Side-chain recognition in a minibinder for a DUF302 protein

The starting design is a 64-residue minibinder that lays two helices against a DUF302 domain-containing protein from Pseudomonadota. Every structure here is computed, and every verdict on binding rests on those models rather than on measurement.

Target sequence: MLETTTRLDPETAVERLKQAIEAQGLKLVSHINGQANAAKIGVEVPTDQILEVFHPSYAVRVWQACKHAGIDIPLRIHVSGEGGVLCIRTRSAREVFKPWASPELDAIGAELDPKLQAILDTLEAA

Starting binder: GLFAGVDEAAFSPDQREEYQSMIQFYARWAGYFTADPESESNREGLAELTELMRALLEKLEAEN

In silico complex, binder last:
């Protein structure tokens, strides 16, 4: 598990994460805002957001090496918090791919993990 | 689009299976990049995905 905390507000933290994702040469594939969705039905909750992250070149490599590992991509960054502190967490790509016992997926995980760590590190400078 | 004009009848059974896998894969990943048509990042992602799949499709067709 890769993780960090920040006192940034959720909108600022998420914007920094989006910028960092692109800076690492990755794409924001999907974004789910659980707090916003709860508000649509009249429920107030702390922030709970999922940023789904990957890239077409990695997706093709996974599909070619082990198409059933498609269940584990895109990768997910979780933003949650209460009391003015956000927790940002993502599973290490190496750990996500390990059950598939694929040398190519292991290589992809080794390439992605430094990028995921760099993305999370952008929130420490705040 | 990308798969238009492909002659499936020319494929062996193994090639057809690979071709169907390509279609399913492309449909899933293209779906992510078409969700926000105003996003330049999404247009870039779709273009890159499409070029990768085109190269793989050409390779599959060249096996005959």
């Amino acid at each position: 598990m890769l993780e960090t905390t920040t006192r940034l507000d959720p909108e600022t933290a998420v914007e920094r994460l989006k910028q960092a994702i692109e800076a690492q040469g990755l794409k924001l594939v999907s974004h789910i805002n659980g707090q916003a969705n709860a508000a649509k039905i009249g429920v107030e909750v702390p922030t709970d957001q999922i940023l789904e992250v990957f890239h077409p070149s990695y997706a093709v490599r996974v599909w070619q090496a082990c198409k059933h590992a498609g269940i584990d991509i895109p990768l997910r960054i979780h933003v949650s918090g209460e009391g003015g502190v956000l927790c940002i967490r993502t599973r290490s790509a190496r750990e996500v791919f390990k059950p598939w016992a694929s040398p190519e997926l292991d290589a992809i995980g080794a390439e992605l993990d430094p990028k995921l760590q760099a993305i999370l590190d952008t929130l420490e400078a705040a | 689009g990308l798969f238009a004009g492909v002659d499936e009848a020319a494929f062996s059974p193994d090639q057809r299976e690979e071709y169907q896998s390509m279609i399913q894969f492309y449909a899933r990943w293209a779906g992510y990049f078409t969700a926000d048509p105003e996003s330049e990042s999404n247009r870039e992602g779709l273009a890159e995905l499409t070029e990768l799949m085109r190269a793989l499709l050409e390779k599959l067709e060249a096996e005959n």

The binder's first helix gathers E18, S21, M22 and F25 around target W63, and sets W29 in a hydrophobic patch formed by target V29, F54, A59, I73 and P74. Its second helix meets target K27 with polar groups and target P56 with leucines. Each mutant is built on, and compared with, the best design so far, called the baseline.

The first mutant combines R28->V, L49->Y and M53->I. Binder R28 hydrogen-bonds to the backbone of target G70 and I73, while L49 rests on target P56 and M53 grazes target V60. Under these mutations, interaction is predicted to be strongly disfavored. No reliable pose emerges. Valine cannot supply arginine's hydrogen bonds, though any of the three changes could be responsible.

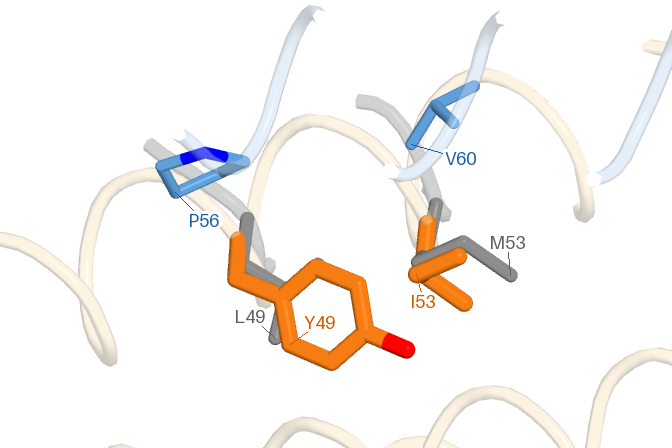
L49->Y and M53->I near target P56 and V60, with old side chains gray, new ones orange and target residues blue. Throughout, dashed lines are the polar contacts of just the one model drawn; only those that persist from model to model count as bonds in the text.

F25->W, F33->Y and L56->M alter binder residues that touch, respectively, target A59, V60 and W63, target K27 and P56, and target Q64. The combination heavily disfavors predicted binding. The model cannot place the binder with confidence; the larger rings may crowd their sites.

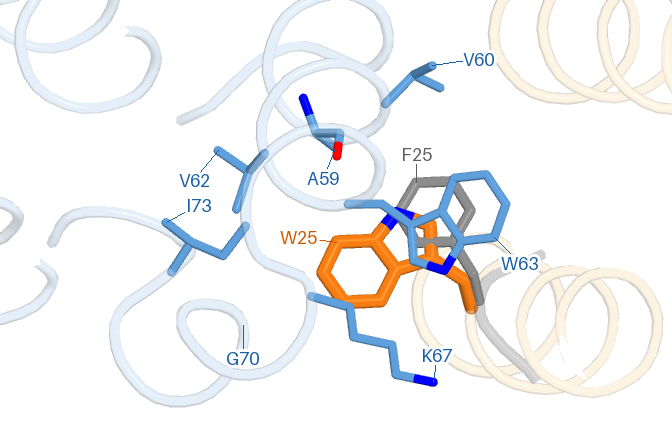
F25->W among target A59, V60, W63 and neighboring residues.

The next mutant carries E18->M, R28->L and L56->F, replacing the binder's contacts with target W63, the target backbone and target Q64. Per the model, it probably impairs recognition severely. The pose is uncertain, and the loss of arginine's hydrogen bonds is again one candidate cause.

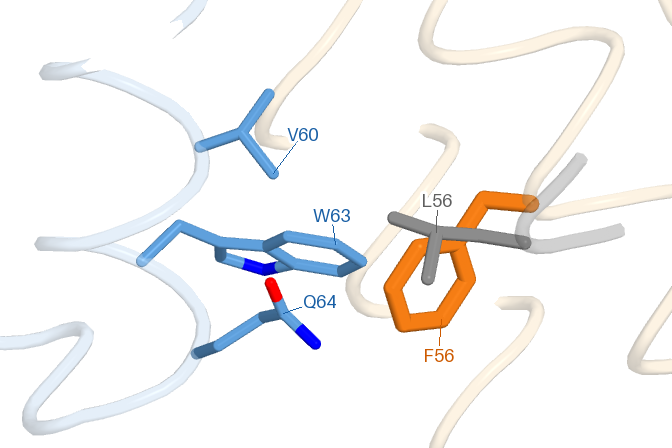
L56->F beside target V60, W63 and Q64.

S21->V changes a binder serine that both touches target W63 and hydrogen-bonds to it. With this mutation introduced, predicted affinity falls sharply. No dependable complex forms. Valine removes the hydroxyl and adds a branch, suggesting that this spot needs a small polar side chain.

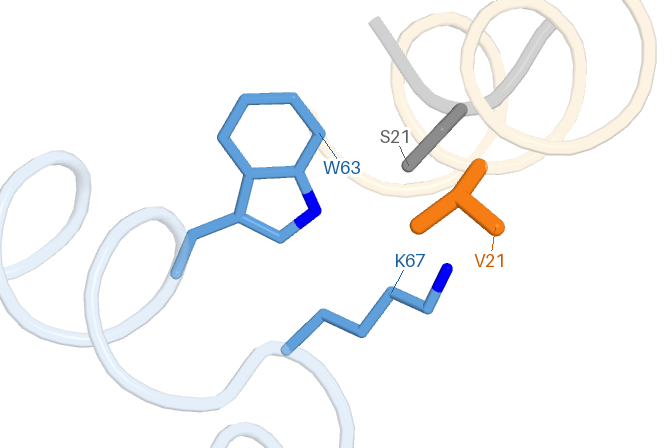
S21->V beside target W63 and K67.

S21->Y comes with W29->F, in the hydrophobic patch, and E44->M, at the binder's salt bridge to target K27. What they produce is much weaker predicted binding. The binder has no settled placement, and a bulkier position 21, a smaller ring and a lost charge could each contribute.

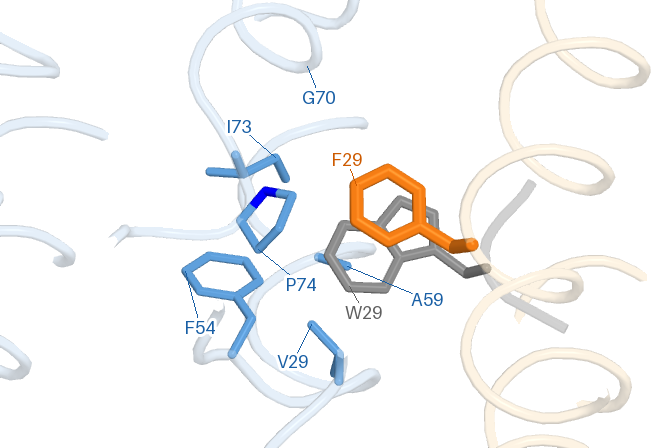
W29->F among target V29, F54, A59, I73 and P74.

In the second helix, S41->W replaces a hydrogen-bonding partner of target E22 and K27, alongside L49->Y over target P56 and L52->I over target P56, S57 and V60. Under this mutant, the modelled interaction is strongly disfavored. No credible pose remains. Tryptophan is unlikely to reproduce serine's close polar contacts, but its effect is not isolated.

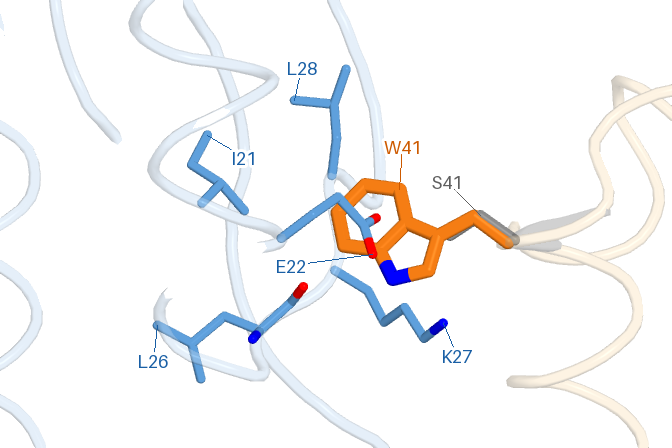
S41->W laid onto the earlier design's pose, near target E22, K27 and L28.

L56->I rearranges the binder leucine that leans on target Q64. This mutation favors predicted binding and enters the baseline. Binder I56 now packs against target W63, and M53 joins it there. Since leucine and isoleucine are isomers, the gain probably comes from shape, with more nonpolar surface meeting the indole ring.

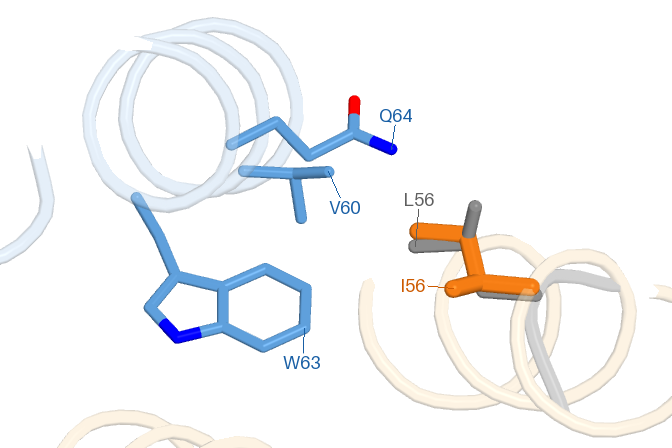
L56->I beside target V60, W63 and Q64.

E17->M, M22->Y and R28->Y replace the binder's glancing contact with target K67, its methionine on target W63 and its backbone-binding arginine. Per the model, they probably impair recognition greatly. With no trustworthy pose, the blame cannot be divided.

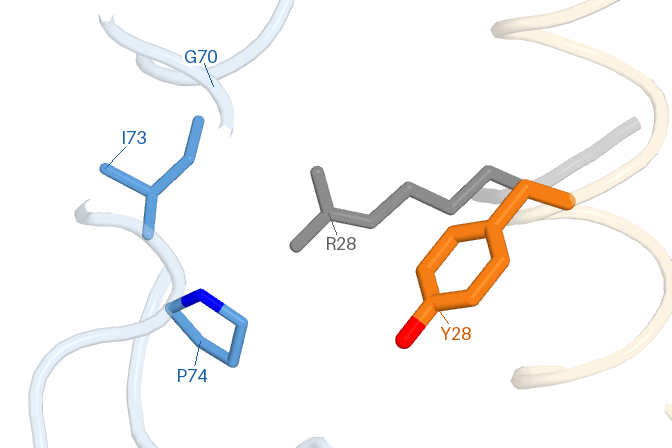
R28->Y laid onto the earlier design's pose, near target G70, I73 and P74.

M22->W again alters the contact with target W63, now with Y32->F, which lies on target V29 and P74, and G45->I, where the binder only brushes target K27 and P56. With these introduced, computed affinity drops steeply. The model finds no convincing arrangement, perhaps because positions 22 and 45 lack room for so much bulk.

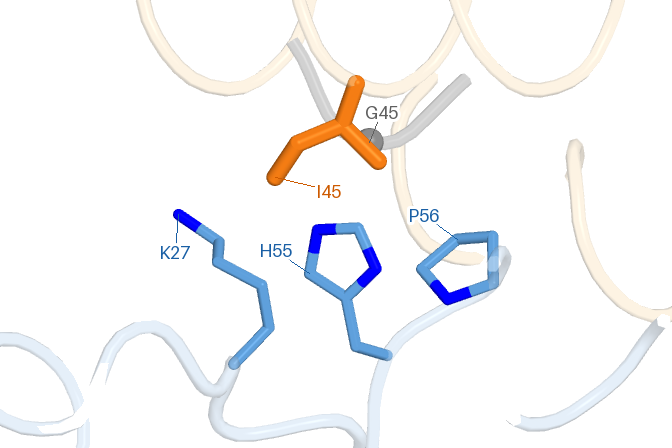
G45->I near target K27, H55 and P56.

R28->F and L49->S exchange the binder's bonds to the target backbone and its cover over target P56. The product is far weaker predicted binding. The pose is again unreliable. Every replacement of R28 has fared badly, but always in company, so its importance remains an inference.

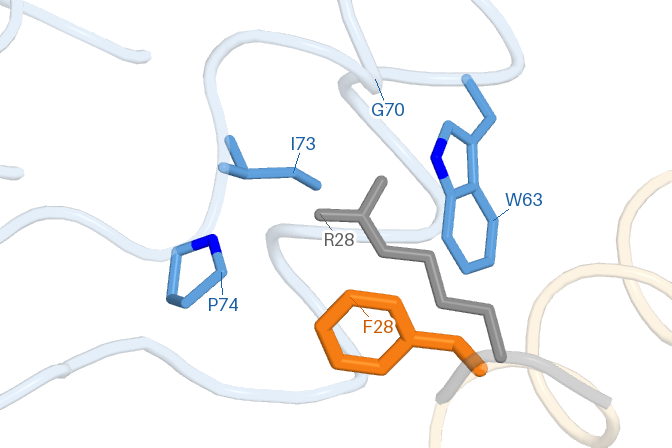
R28->F near target W63, G70, I73 and P74.

M22->Y alone now tests the binder methionine on target W63. Under this mutation, interaction is predicted to be strongly disfavored. Y22 still touches target W63, but binder M53 no longer does. A rigid ring may disrupt packing that flexible methionine allows, which would also fit the earlier tryptophan mutant.

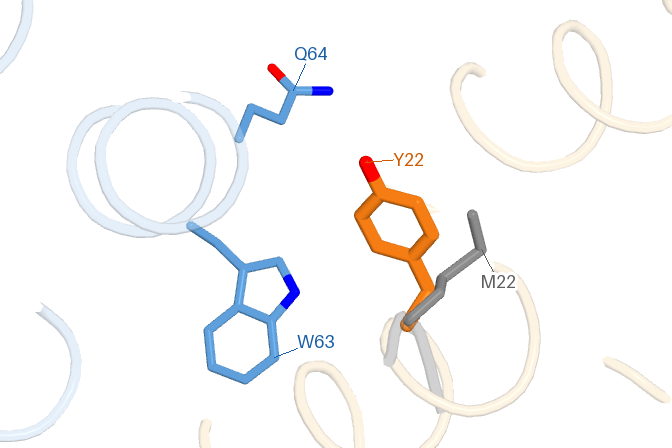
M22->Y beside target W63 and Q64.

E18->Y, N42->H and G45->A alter three lightly engaged binder positions: E18 now only skims target W63, N42 has no steady partner, and G45 brushes target K27 and P56. Together they favor predicted binding, and all join the baseline. Y18 packs on target W63, H42 hydrogen-bonds to the backbone of target L28, and A45 settles against target K27 and P56. Binder F33 also reaches target V29, while S41 gives up its backbone bond to target K27. Alanine suits a helix and may fill a gap too small for isoleucine, though no single mutation can take the credit.

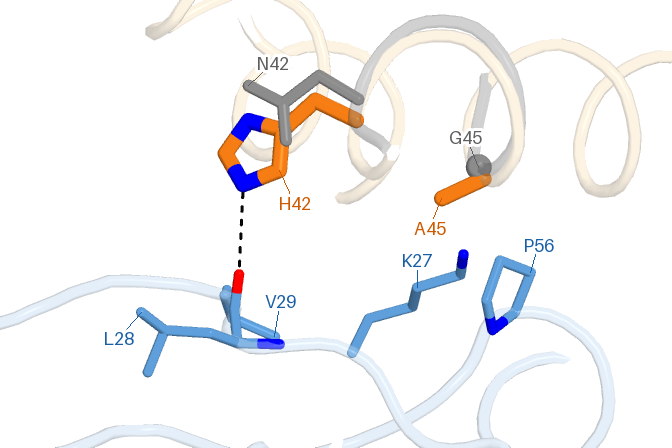
G45->A and N42->H beside target K27, L28, V29 and P56.

W29->R replaces the binder ring lying on target F54, A59, I73 and P74. Per the model, it probably impairs recognition severely. No firm pose survives, plausibly because a flexible, charged side chain is a poor cover for this nonpolar patch.

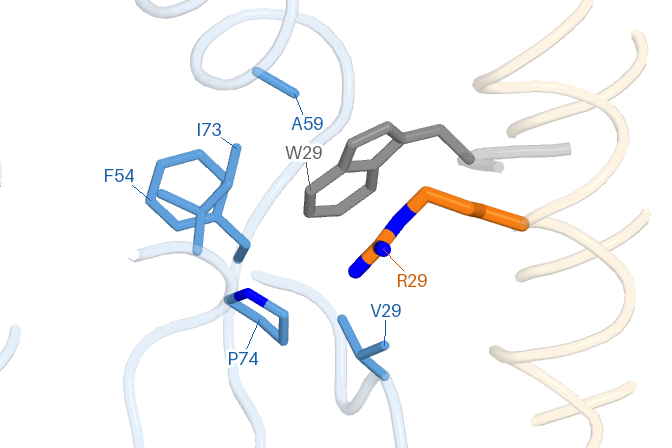
W29->R among target V29, F54, A59, I73 and P74.

L49->N changes only the binder leucine on target P56. With it introduced, predicted affinity falls a long way. The binder cannot be placed reliably. Asparagine is near leucine in size but polar, so the proline ring seems to need a hydrocarbon partner, consistent with the serine and tyrosine mutants.

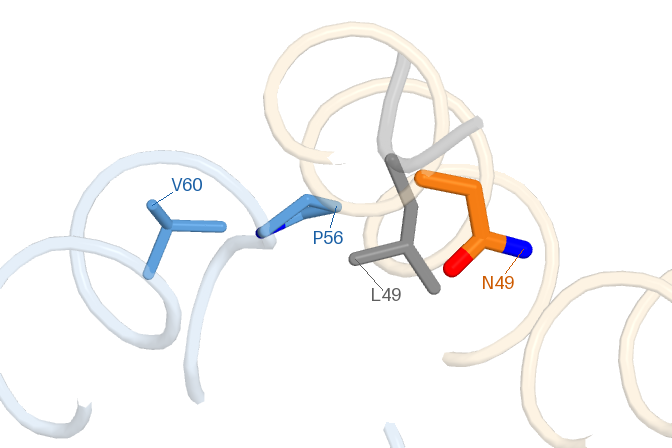
L49->N laid onto the earlier design's pose, near target P56 and V60.

W29->V returns to the binder tryptophan in the hydrophobic patch. What it produces is much weaker modelled binding. The valine reaches only target A59. Binder Y32 gains a hydrogen bond to the backbone of target I73, but R28 loses its own, and I56 leaves target W63. Hydrophobicity alone appears insufficient; the patch probably needs the breadth of the indole.

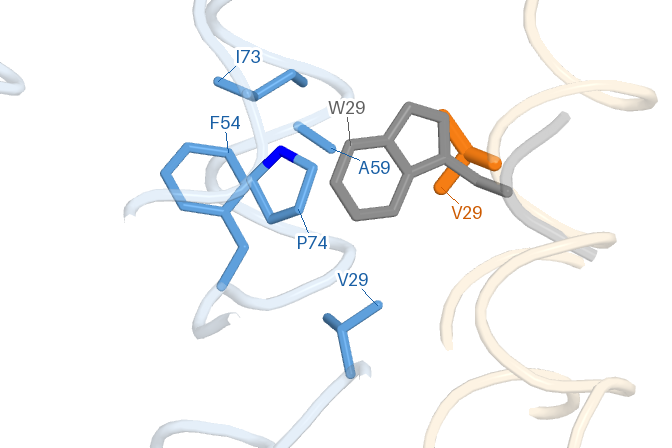
W29->V among target V29, F54, A59, I73 and P74.

F25->M replaces the binder ring on target A59, V60 and W63. Under this mutation, predicted interaction is essentially unaffected, and the baseline keeps phenylalanine. M25 holds target V60 and W63 but not A59, while binder E48 gains a hydrogen bond to target H55. Aromaticity is apparently dispensable here.

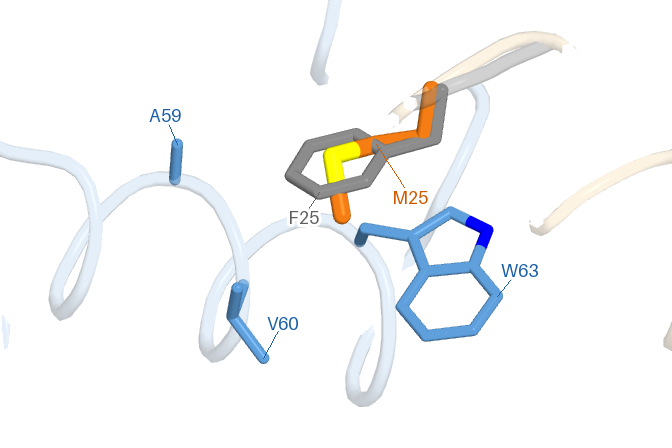
F25->M beside target A59, V60 and W63.

F25->L alters the same site, together with Y32->R, over target V29 and P74, and L52->H, over target P56, S57 and V60. The set strongly disfavors predicted binding. Binder R32 forms a salt bridge with target E52, and S21, W29 and E48 gain contacts. However, L25 loses target A59, R32 loses target P74, H52 loses target P56, and M53 leaves target W63. Since M25 also gives up target A59 without harm, suspicion falls more on the polar replacements, whose gains may not repay the lost packing.

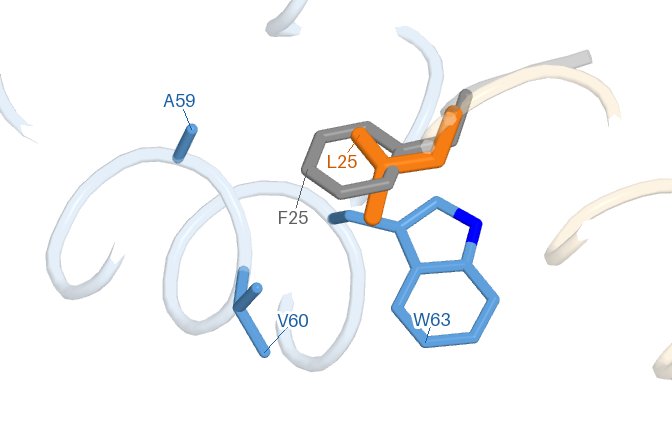
F25->L beside target A59, V60 and W63.

A27->N, in the binder's first helix, and S39->D, in its loop, change residues with no steady target contact. Per the model, they probably enhance recognition, and both enter the baseline. Neither new residue engages the target, so the contacts do not explain the gain.

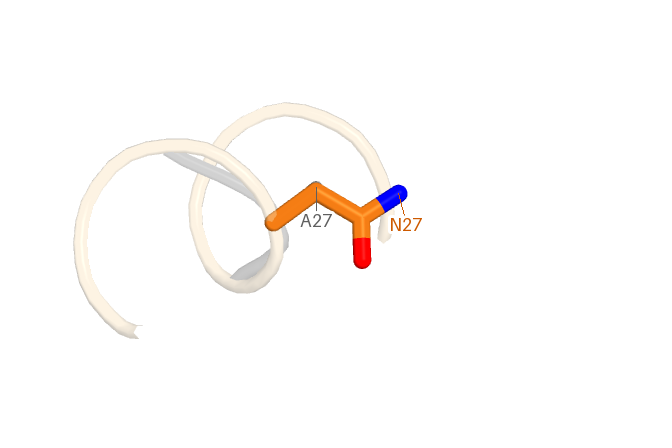
A27->N, with no target residue close enough to be drawn.

This mutant is the best overall, carrying E18->Y, A27->N, S39->D, N42->H, G45->A and L56->I. It has a confidently modelled interface and is predicted to bind far better than the start.

Final binder: GLFAGVDEAAFSPDQREYYQSMIQFYNRWAGYFTADPEDESHREALAELTELMRAILEKLEAEN

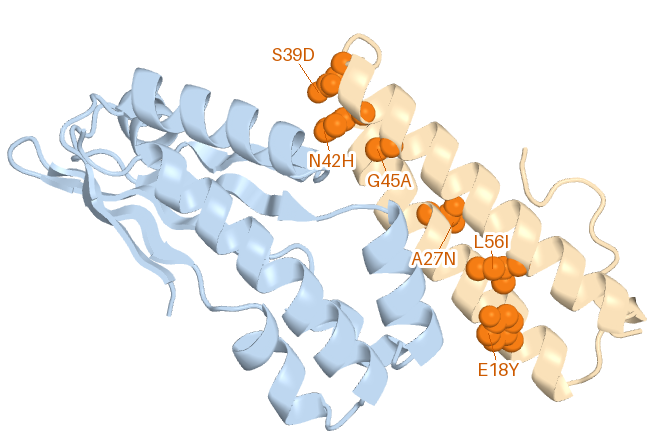
The final complex, with the target pale blue, the binder pale orange and side chains that differ from the start as orange spheres.

The predictions favor a binder that surrounds target W63 with well-fitted side chains: a small hydrogen-bonding serine at 21, methionine at 22, phenylalanine or methionine at 25, and isoleucine at 56, supported by Y18 and M53. They favor tryptophan at binder position 29 for the patch around target F54, I73 and P74, and leucine at 49 over target P56. With less direct evidence, they favor nonpolar packing from binder Y32, F33, A45 and L52, and polar links from R28 and H42 to the target backbone and from S41 and E44 to target K27. The changes to avoid are a larger, more hydrophobic residue at 21, a bulky ring at 22, a small or charged residue at 29, and a polar one at 49.